The target is a response regulatory domain-containing protein from Desulfovibrionaceae.

Target sequence: MRFLIIDDDETVHMYLTKLLSSYARCETVFSGAEAIEAFRKAVEDKDPFDTVFMDILMPEMDGHVATKGLRDLEVELGTNGPDEFKLVMITSLNDTKNVSQAFFKGYASCYIVKPFSKVRVLNELRENDIL

Starting binder sequence: SEEEKEEKIDAEIGKEIVDGAIEEVPGVTEEKVKEALLKKMAEINPKYKKAVEEIKKAESDEEFFRKFVKTLKKMSASNKKLLVEAVIEELAAQ

This is the structural model for those sequences.
Amino acid sequence: MRFLIIDDDETVHMYLTKLLSSYARCETVFSGAEAIEAFRKAVEDKDPFDTVFMDILMPEMDGHVATKGLRDLEVELGTNGPDEFKLVMITSLNDTKNVSQAFFKGYASCYIVKPFSKVRVLNELRENDIL
Amino acid sequence: SEEEKEEKIDAEIGKEIVDGAIEEVPGVTEEKVKEALLKKMAEINPKYKKAVEEIKKAESDEEFFRKFVKTLKKMSASNKKLLVEAVIEELAAQ
């Protein structure tokens, strides 16, 4: 499995990579633009990402716009349908409007909440067939 | 407990999704949105019919939205897209 982790905070990259590296090969990027390029390259290399972790709380990037960009790219590259990526939103406790938008417009599979708990993150990912 | 907090968050997310649909189609009621969601969910794939029947049995709005979100989490991205499009189209035709 391959995971793409999108967050402007390298601490989030380090935490999730350490937590998830025994389950998947993790790649980290700092922006939606980098995510688009990484996603396209992975498909071209025939080694696509199975799951994308997207932080919608990034101050300089609209995570919803980045998500739409990835879903549009999925259609362009013909990877929608059975091989479509699963989307996990990274959020905070009181941001239910952004999470609901991710489900409604970004077709997210689930969400994980900062600050992270190892047990809660792993349980959420297992319950939603990410792990 | 943390599990109870997560269930309340799921219920709030479910309500926010329904409110978003109301914003997309002015003049529809929450009850019409809920009805359209369940109808279209069952039409998309027979495997959701049992989940739809469990959601219909909800005794409170909190239970309805929590069960609705639980079902959404099990749907593929393609099926979620079909659901949203079908619900908006259904409501706009009213």

Every structure and every effect on binding described here is a computational prediction, not a measurement.

Might the E6->M mutant be expected to bind the target more poorly? No, it should bind better. In the binder's first helix, E6 forms a salt bridge with the target's R120, whereas methionine packs against the target's Y111. Farther along that helix, E16 gains hydrogen bonds to the target's T96 and the backbone of K97. A flexible, nonpolar side chain on an aromatic ring seems to be worth more here than the charge pair. This mutant becomes the working design.

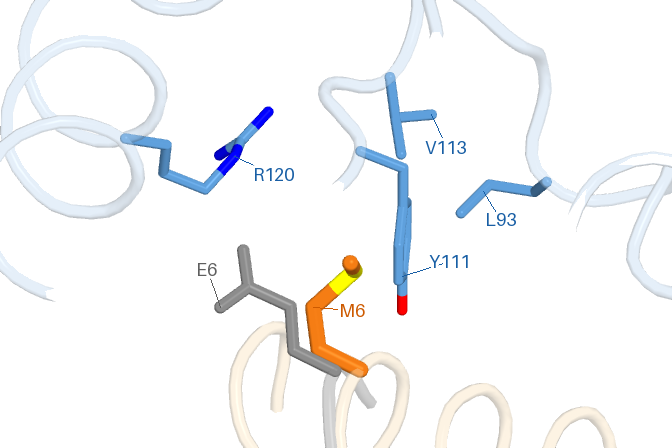
E6->M beside the target's Y111 and R120, with the old side chain in gray, the new one in orange and target residues in blue. Throughout, dashed lines are the polar contacts of just the one model drawn; a bond that most other predictions lack is treated as absent in the text.

Does I13->W enhance predicted binding? No, it reduces it sharply. The binder's I13 sits in the middle of a patch formed by the target's T96, V99, S100, F103 and Y111. With tryptophan there, no reliable bound arrangement emerges. The large ring probably cannot fit the space that isoleucine fills, and I13 stays.

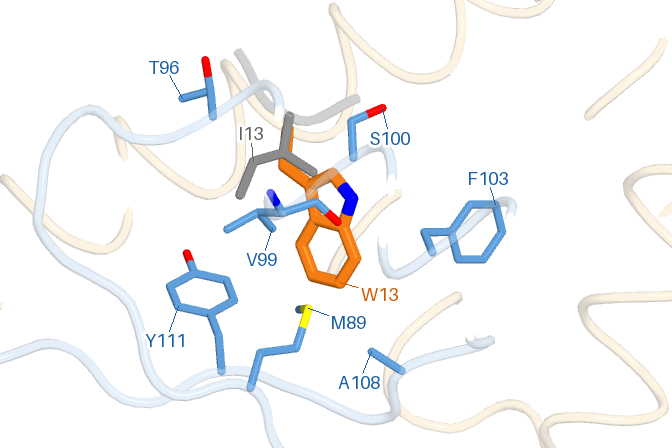
I13->W among the target's T96, V99, S100, F103 and Y111.

In which direction does I17->Q push predicted binding? Steeply downward. One helical turn beyond I13, the binder's I17 rests on the target's S100, F103 and F104. The glutamine mutant cannot be placed on the target with confidence, so the working design is unchanged. A polar amide is likely a poor partner for phenylalanine rings, which do little to repay it for the water it sheds.

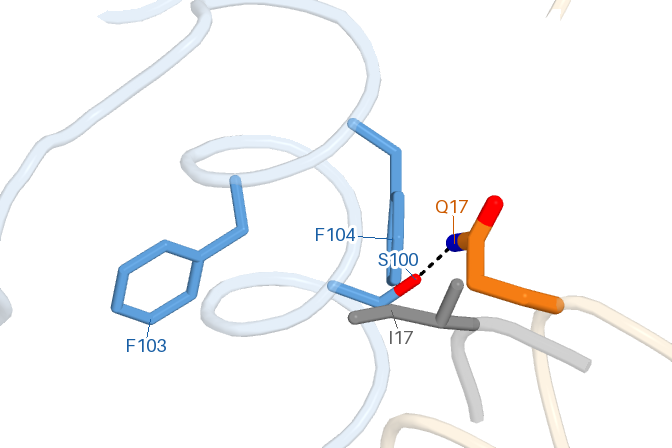
I17->Q with the target's S100, F103 and F104.

Should we expect weaker binding from A77->L? Yes, much weaker. A77, in the binder's fifth helix, lies against the target's loop residue E84 and hydrogen bonds to it through its backbone. Leucine still touches E84 and also reaches the target's R71 and Y107, but that hydrogen bond disappears, as do the binder's links from E12 to T96, A21 to F104 and K74 to the E127 backbone. The added bulk may shift how the whole binder sits. Alanine is kept.

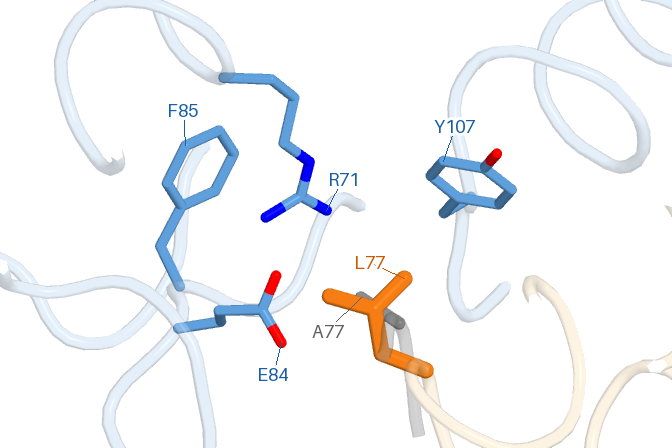
A77->L near the target's R71, E84 and Y107.

Is A77->F predicted to strengthen binding? No, it weakens it greatly and is set aside. Phenylalanine packs on the target's R71, E84 and Y107 while preserving the backbone hydrogen bond, so losing that bond cannot be the whole trouble with larger residues here. Across the interface, the binder's M6 gains contact with the target's E124, but E12 and E16 lose their hydrogen bonds to T96 and K97, and the binder's K5 comes close to the like-charged R120. Again, bulk at this position appears to disturb distant contacts.

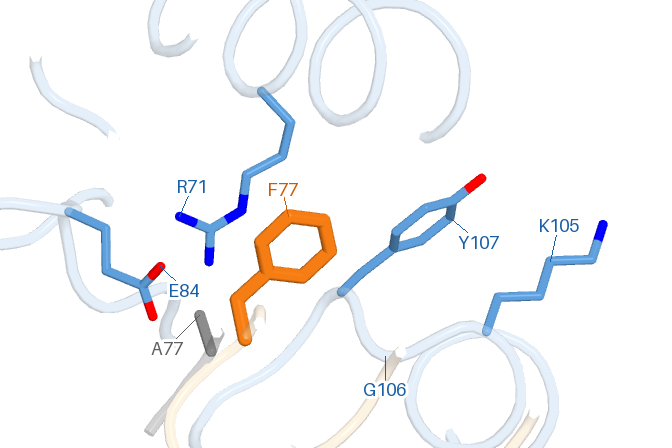
A77->F with the target's R71, E84 and Y107.

Which way does V69->F move computed binding? Upward. V69, in the binder's fourth helix, has no consistent contact with the target, while phenylalanine reaches both F103 and Y111. The binder's K73 also gains packing on the target's C110, and K80 on F103, though I9 gives up Y111 and I13 gives up F103. The new ring plausibly fills unused space beside the target's aromatic side chains. F69 joins M6 in the working design.

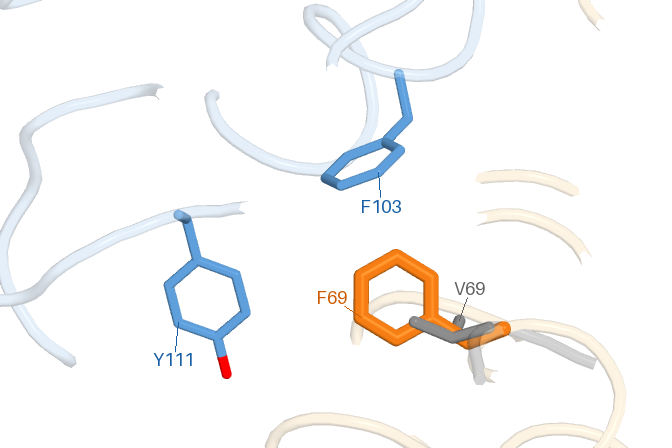
V69->F beside the target's F103 and Y111.

Might K80->R be expected to bind less well? Yes, far less well, although the charge is the same. The binder's K80 lies along the target's F103 and Y107 and hydrogen bonds to the backbone of A108. Arginine adds a bond to the Y107 backbone but leaves F103, and the binder's E16 trades its hold on T96 and K97 for packing on S100. Lysine's slimmer tip may suit this loop better than a broad guanidinium group, and it is retained.

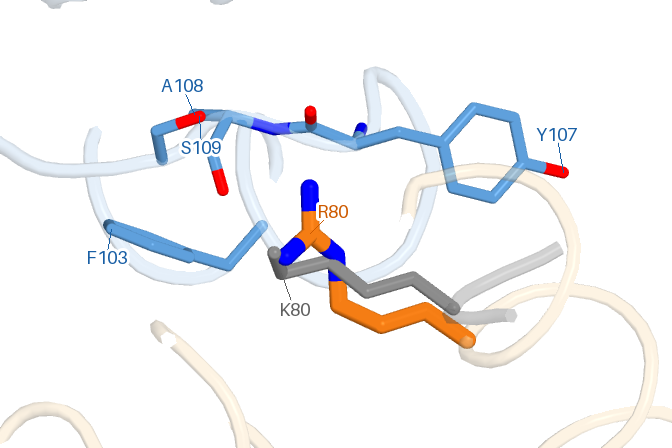
K80->R with the target's F103, Y107 and A108.

Does A77->G improve modelled binding? No, it lowers it substantially. Glycine only grazes the target's E84 and Y107, without alanine's packing or backbone hydrogen bond, and the binder's L72 loses contact with the target's F103. Glycine also tends to destabilize helices. Taken with leucine and phenylalanine, this suggests a site with room for a methyl group and a need for one, so A77 remains.

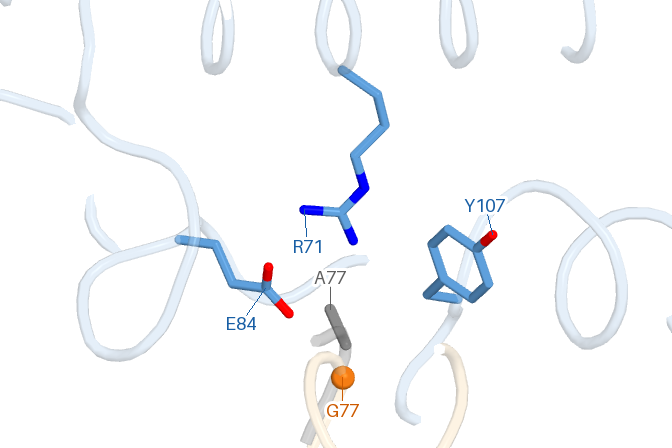
A77->G near the target's R71, E84 and Y107.

Where does I13->L take predicted binding? A long way down. Leucine touches the same target residues as isoleucine: T96, V99, S100 and Y111. The differences lie nearby, where the binder's I17 moves from the target's F103 to F104, L72 also leaves F103, and E12 loses its hydrogen bond to T96. As with tryptophan, shape is the likely issue, since even moving a branch along the side chain seems to unsettle the neighbors. Isoleucine is kept.

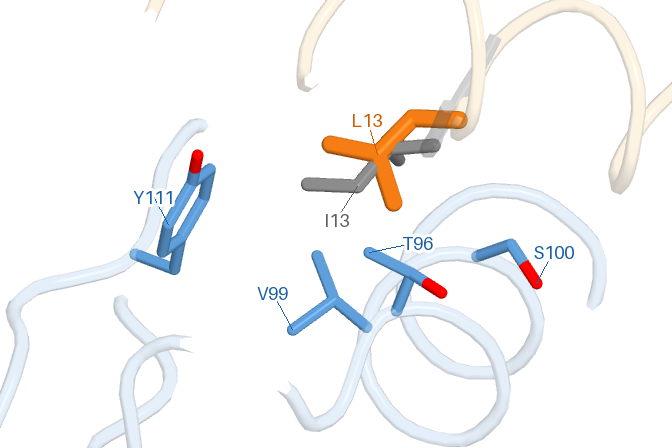
I13->L among the target's T96, V99, S100 and Y111.

Is poorer binding expected from I9->V? No, binding should be similar. In the working design, the binder's I9 packs on the target's loop residue L93, while the shorter valine merely brushes T96 and Y111. The L93 contact apparently contributes little. With no clear gain, the substitution is not carried forward.

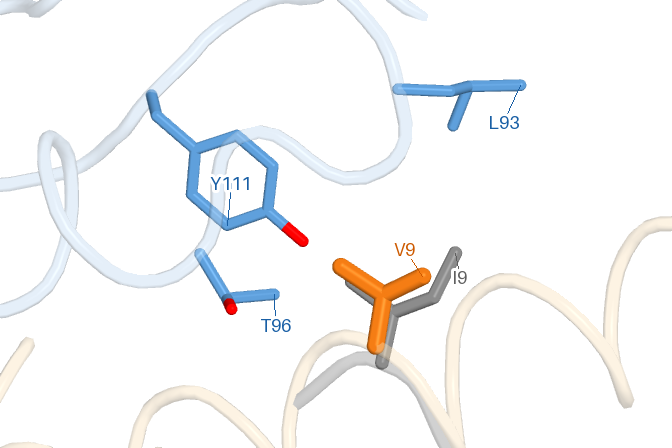
I9->V with the target's L93, T96 and Y111.

Does S78->A raise predicted binding? No, it reduces it. The binder's S78 hydrogen bonds to the target's E84 through both its backbone and its side chain, and alanine keeps only the backbone interaction. A hydroxyl is a good partner for a carboxylate, and its removal is the simplest explanation for the drop. Serine stays.

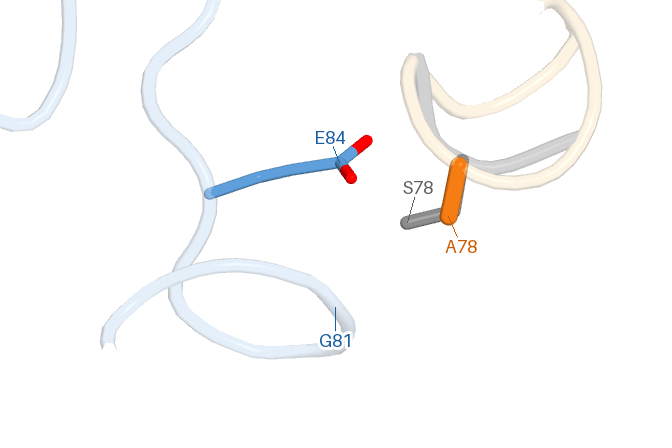
S78->A beside the target's G81 and E84.

In which direction does K81->V shift computed binding? Sharply downward. Lysine and valine at this binder position both pack on the target's Y107, but in the mutant the binder's I17 and L72 lose the target's F103, and E24 loses F104. Valine is short, uncharged and branched close to the backbone, which helices tolerate less well, so it may alter how the fifth helix meets the target. The working design keeps K81.

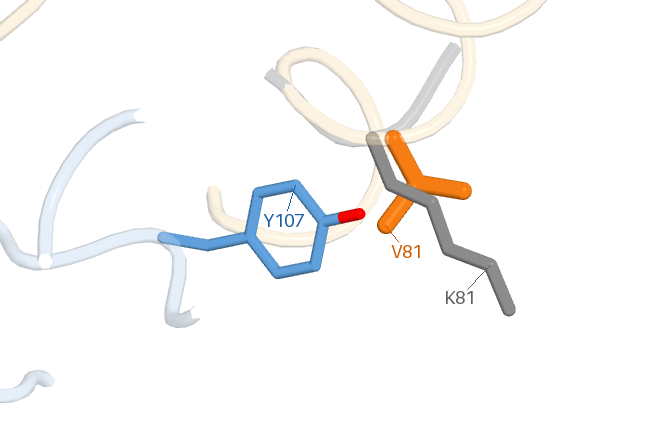
K81->V against the target's Y107.

Might G20->S be expected to weaken binding? No, it should strengthen it. G20, in the binder's first helix, hardly reaches the target's F104, whereas serine packs against the ring. No new hydrogen bond to the target appears, so the benefit probably comes from filling a small gap, perhaps helped by a less flexible helix. S20 enters the working design alongside M6 and F69.

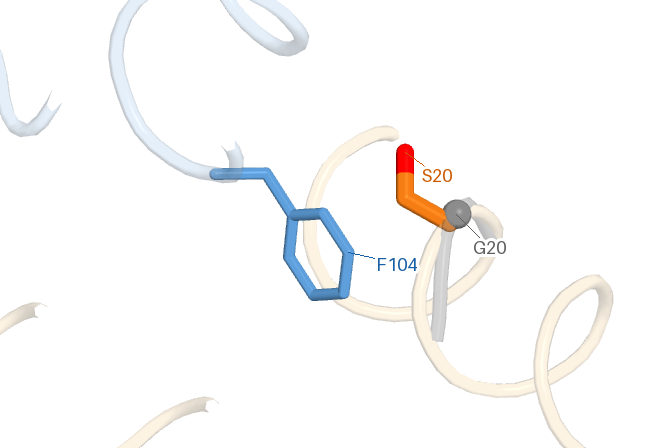
G20->S next to the target's F104.

Is binding predicted to improve with I17->A? No, it falls a great deal. Isoleucine packs on the target's S100 and F103, while alanine touches F104 and makes a backbone hydrogen bond to S100. The binder's F68 and L72 also meet F104, but E12 and E16 lose their hydrogen bonds to the target's T96 and K97. The binder seems to resettle around the vacated space. Together with glutamine, this argues for both size and nonpolar character here, and I17 is retained.

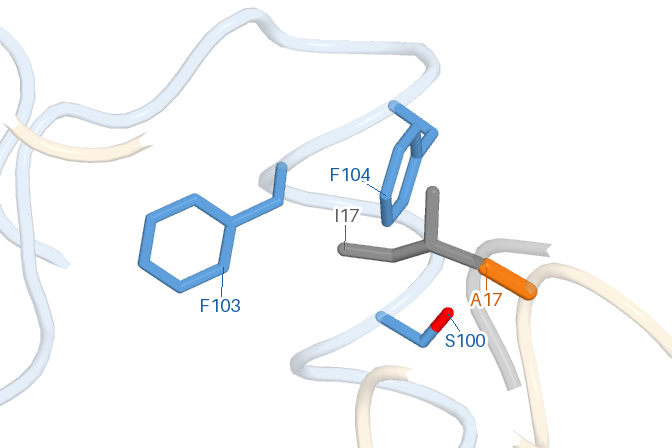
I17->A with the target's S100, F103 and F104.

Which way does E12->N push modelled binding? Nowhere much; it stays about level. The binder's E12 packs on the target's T96 and hydrogen bonds to it. Asparagine makes only glancing contact there, while the binder's M6 picks up the target's L93. Either the hydrogen bond matters little or the new packing offsets its loss. The working design keeps E12.

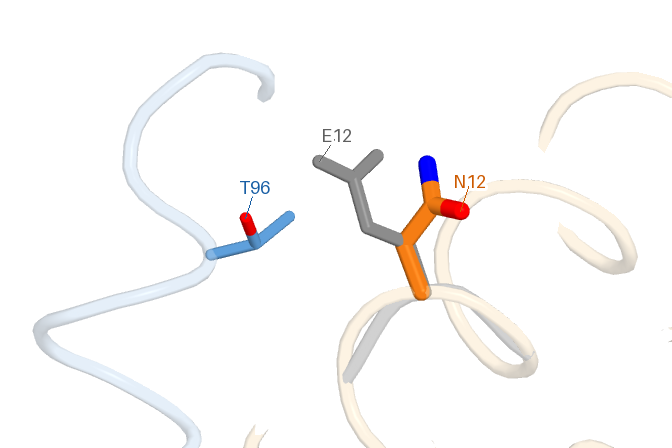
E12->N beside the target's T96.

Should F69->D be expected to bind more poorly? Yes, far more poorly. The binder's F69 packs on the target's F103 and Y111, and with aspartate in its place no dependable complex is predicted. The substitution removes the ring and puts a charge against a largely nonpolar surface, which is probably costly. That fits the earlier gain from valine to phenylalanine, and F69 stays.

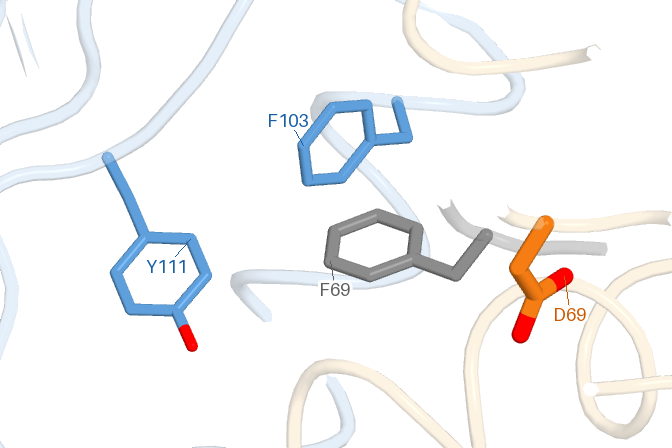
F69->D with the target's F103 and Y111.

Does E24->D enhance computed binding? No, it reduces it. The binder's E24 packs against the target's F104, whereas aspartate, one carbon shorter, only skims F104 and K105. Because the charge is unchanged, glutamate's reach and its nonpolar stem are the likely advantages. The substitution is dropped.

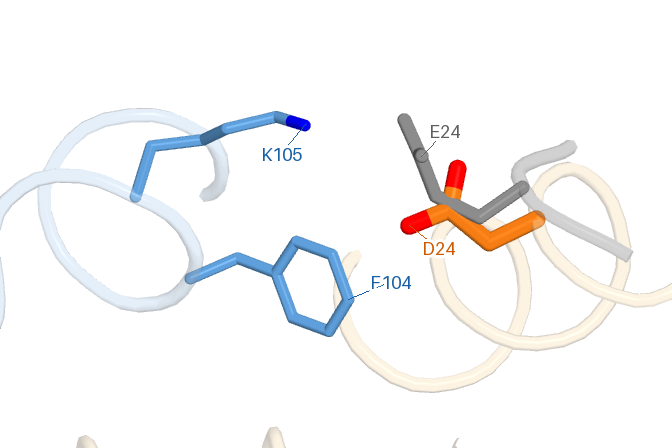
E24->D near the target's F104 and K105.

In which direction does K81->I move predicted binding? Far downward, so the binder keeps its lysine. Isoleucine packs on the target's Y107 just as lysine does, and the contacts do not explain the loss. Both valine and isoleucine remove a positive charge and add a branch near the backbone, and either change could be responsible.

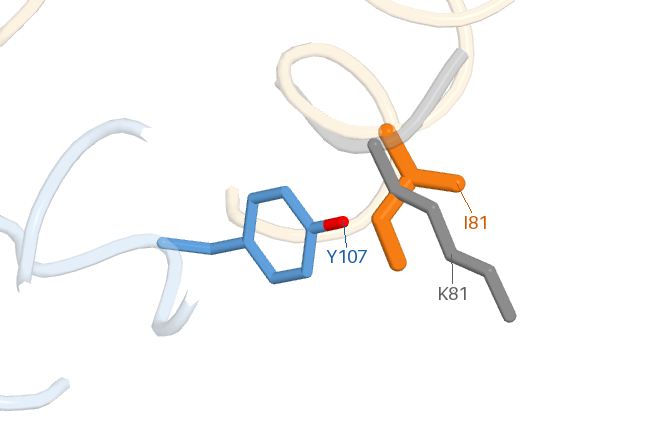
K81->I against the target's Y107.

The best design overall carries E6->M, V69->F and G20->S. It is predicted to bind far better than the starting binder, and its interface is modelled with confidence.

Final binder sequence: SEEEKMEKIDAEIGKEIVDSAIEEVPGVTEEKVKEALLKKMAEINPKYKKAVEEIKKAESDEEFFRKFFKTLKKMSASNKKLLVEAVIEELAAQ

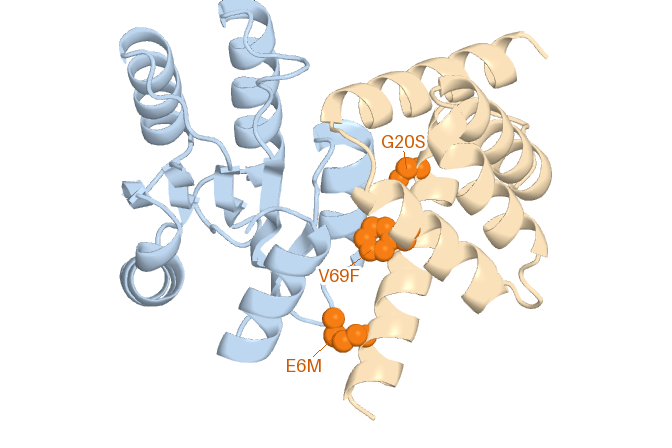
The final complex, with the target in pale blue, the binder in pale orange and the side chains that differ from the start as orange spheres.

The predictions favor a binder that covers the target's aromatic residues F103, F104 and Y111 with side chains of well-matched size. On the binder, that means methionine at 6 against Y111, phenylalanine at 69 against F103 and Y111, and a small serine at 20 and the full length of glutamate at 24 against F104. Isoleucines at 13 and 17 anchor the first helix on the target helix running from T96 to F103.

Along the target's loops, the predictions favor alanine at binder position 77 and a serine hydroxyl at 78 facing E84, with lysines at 80 and 81 lying against Y107. Binder positions 9 and 12 look more forgiving, at least toward the modest changes tried.

They disfavor polar or charged replacements at 17 and 69, a smaller residue at 17, a larger or reshaped one at 13, either added bulk or glycine at 77, and valine or isoleucine at 81. Even conservative swaps deserve caution: leucine at 13 and arginine at 80 keep most or all of their local contacts, yet both are predicted to bind much more weakly.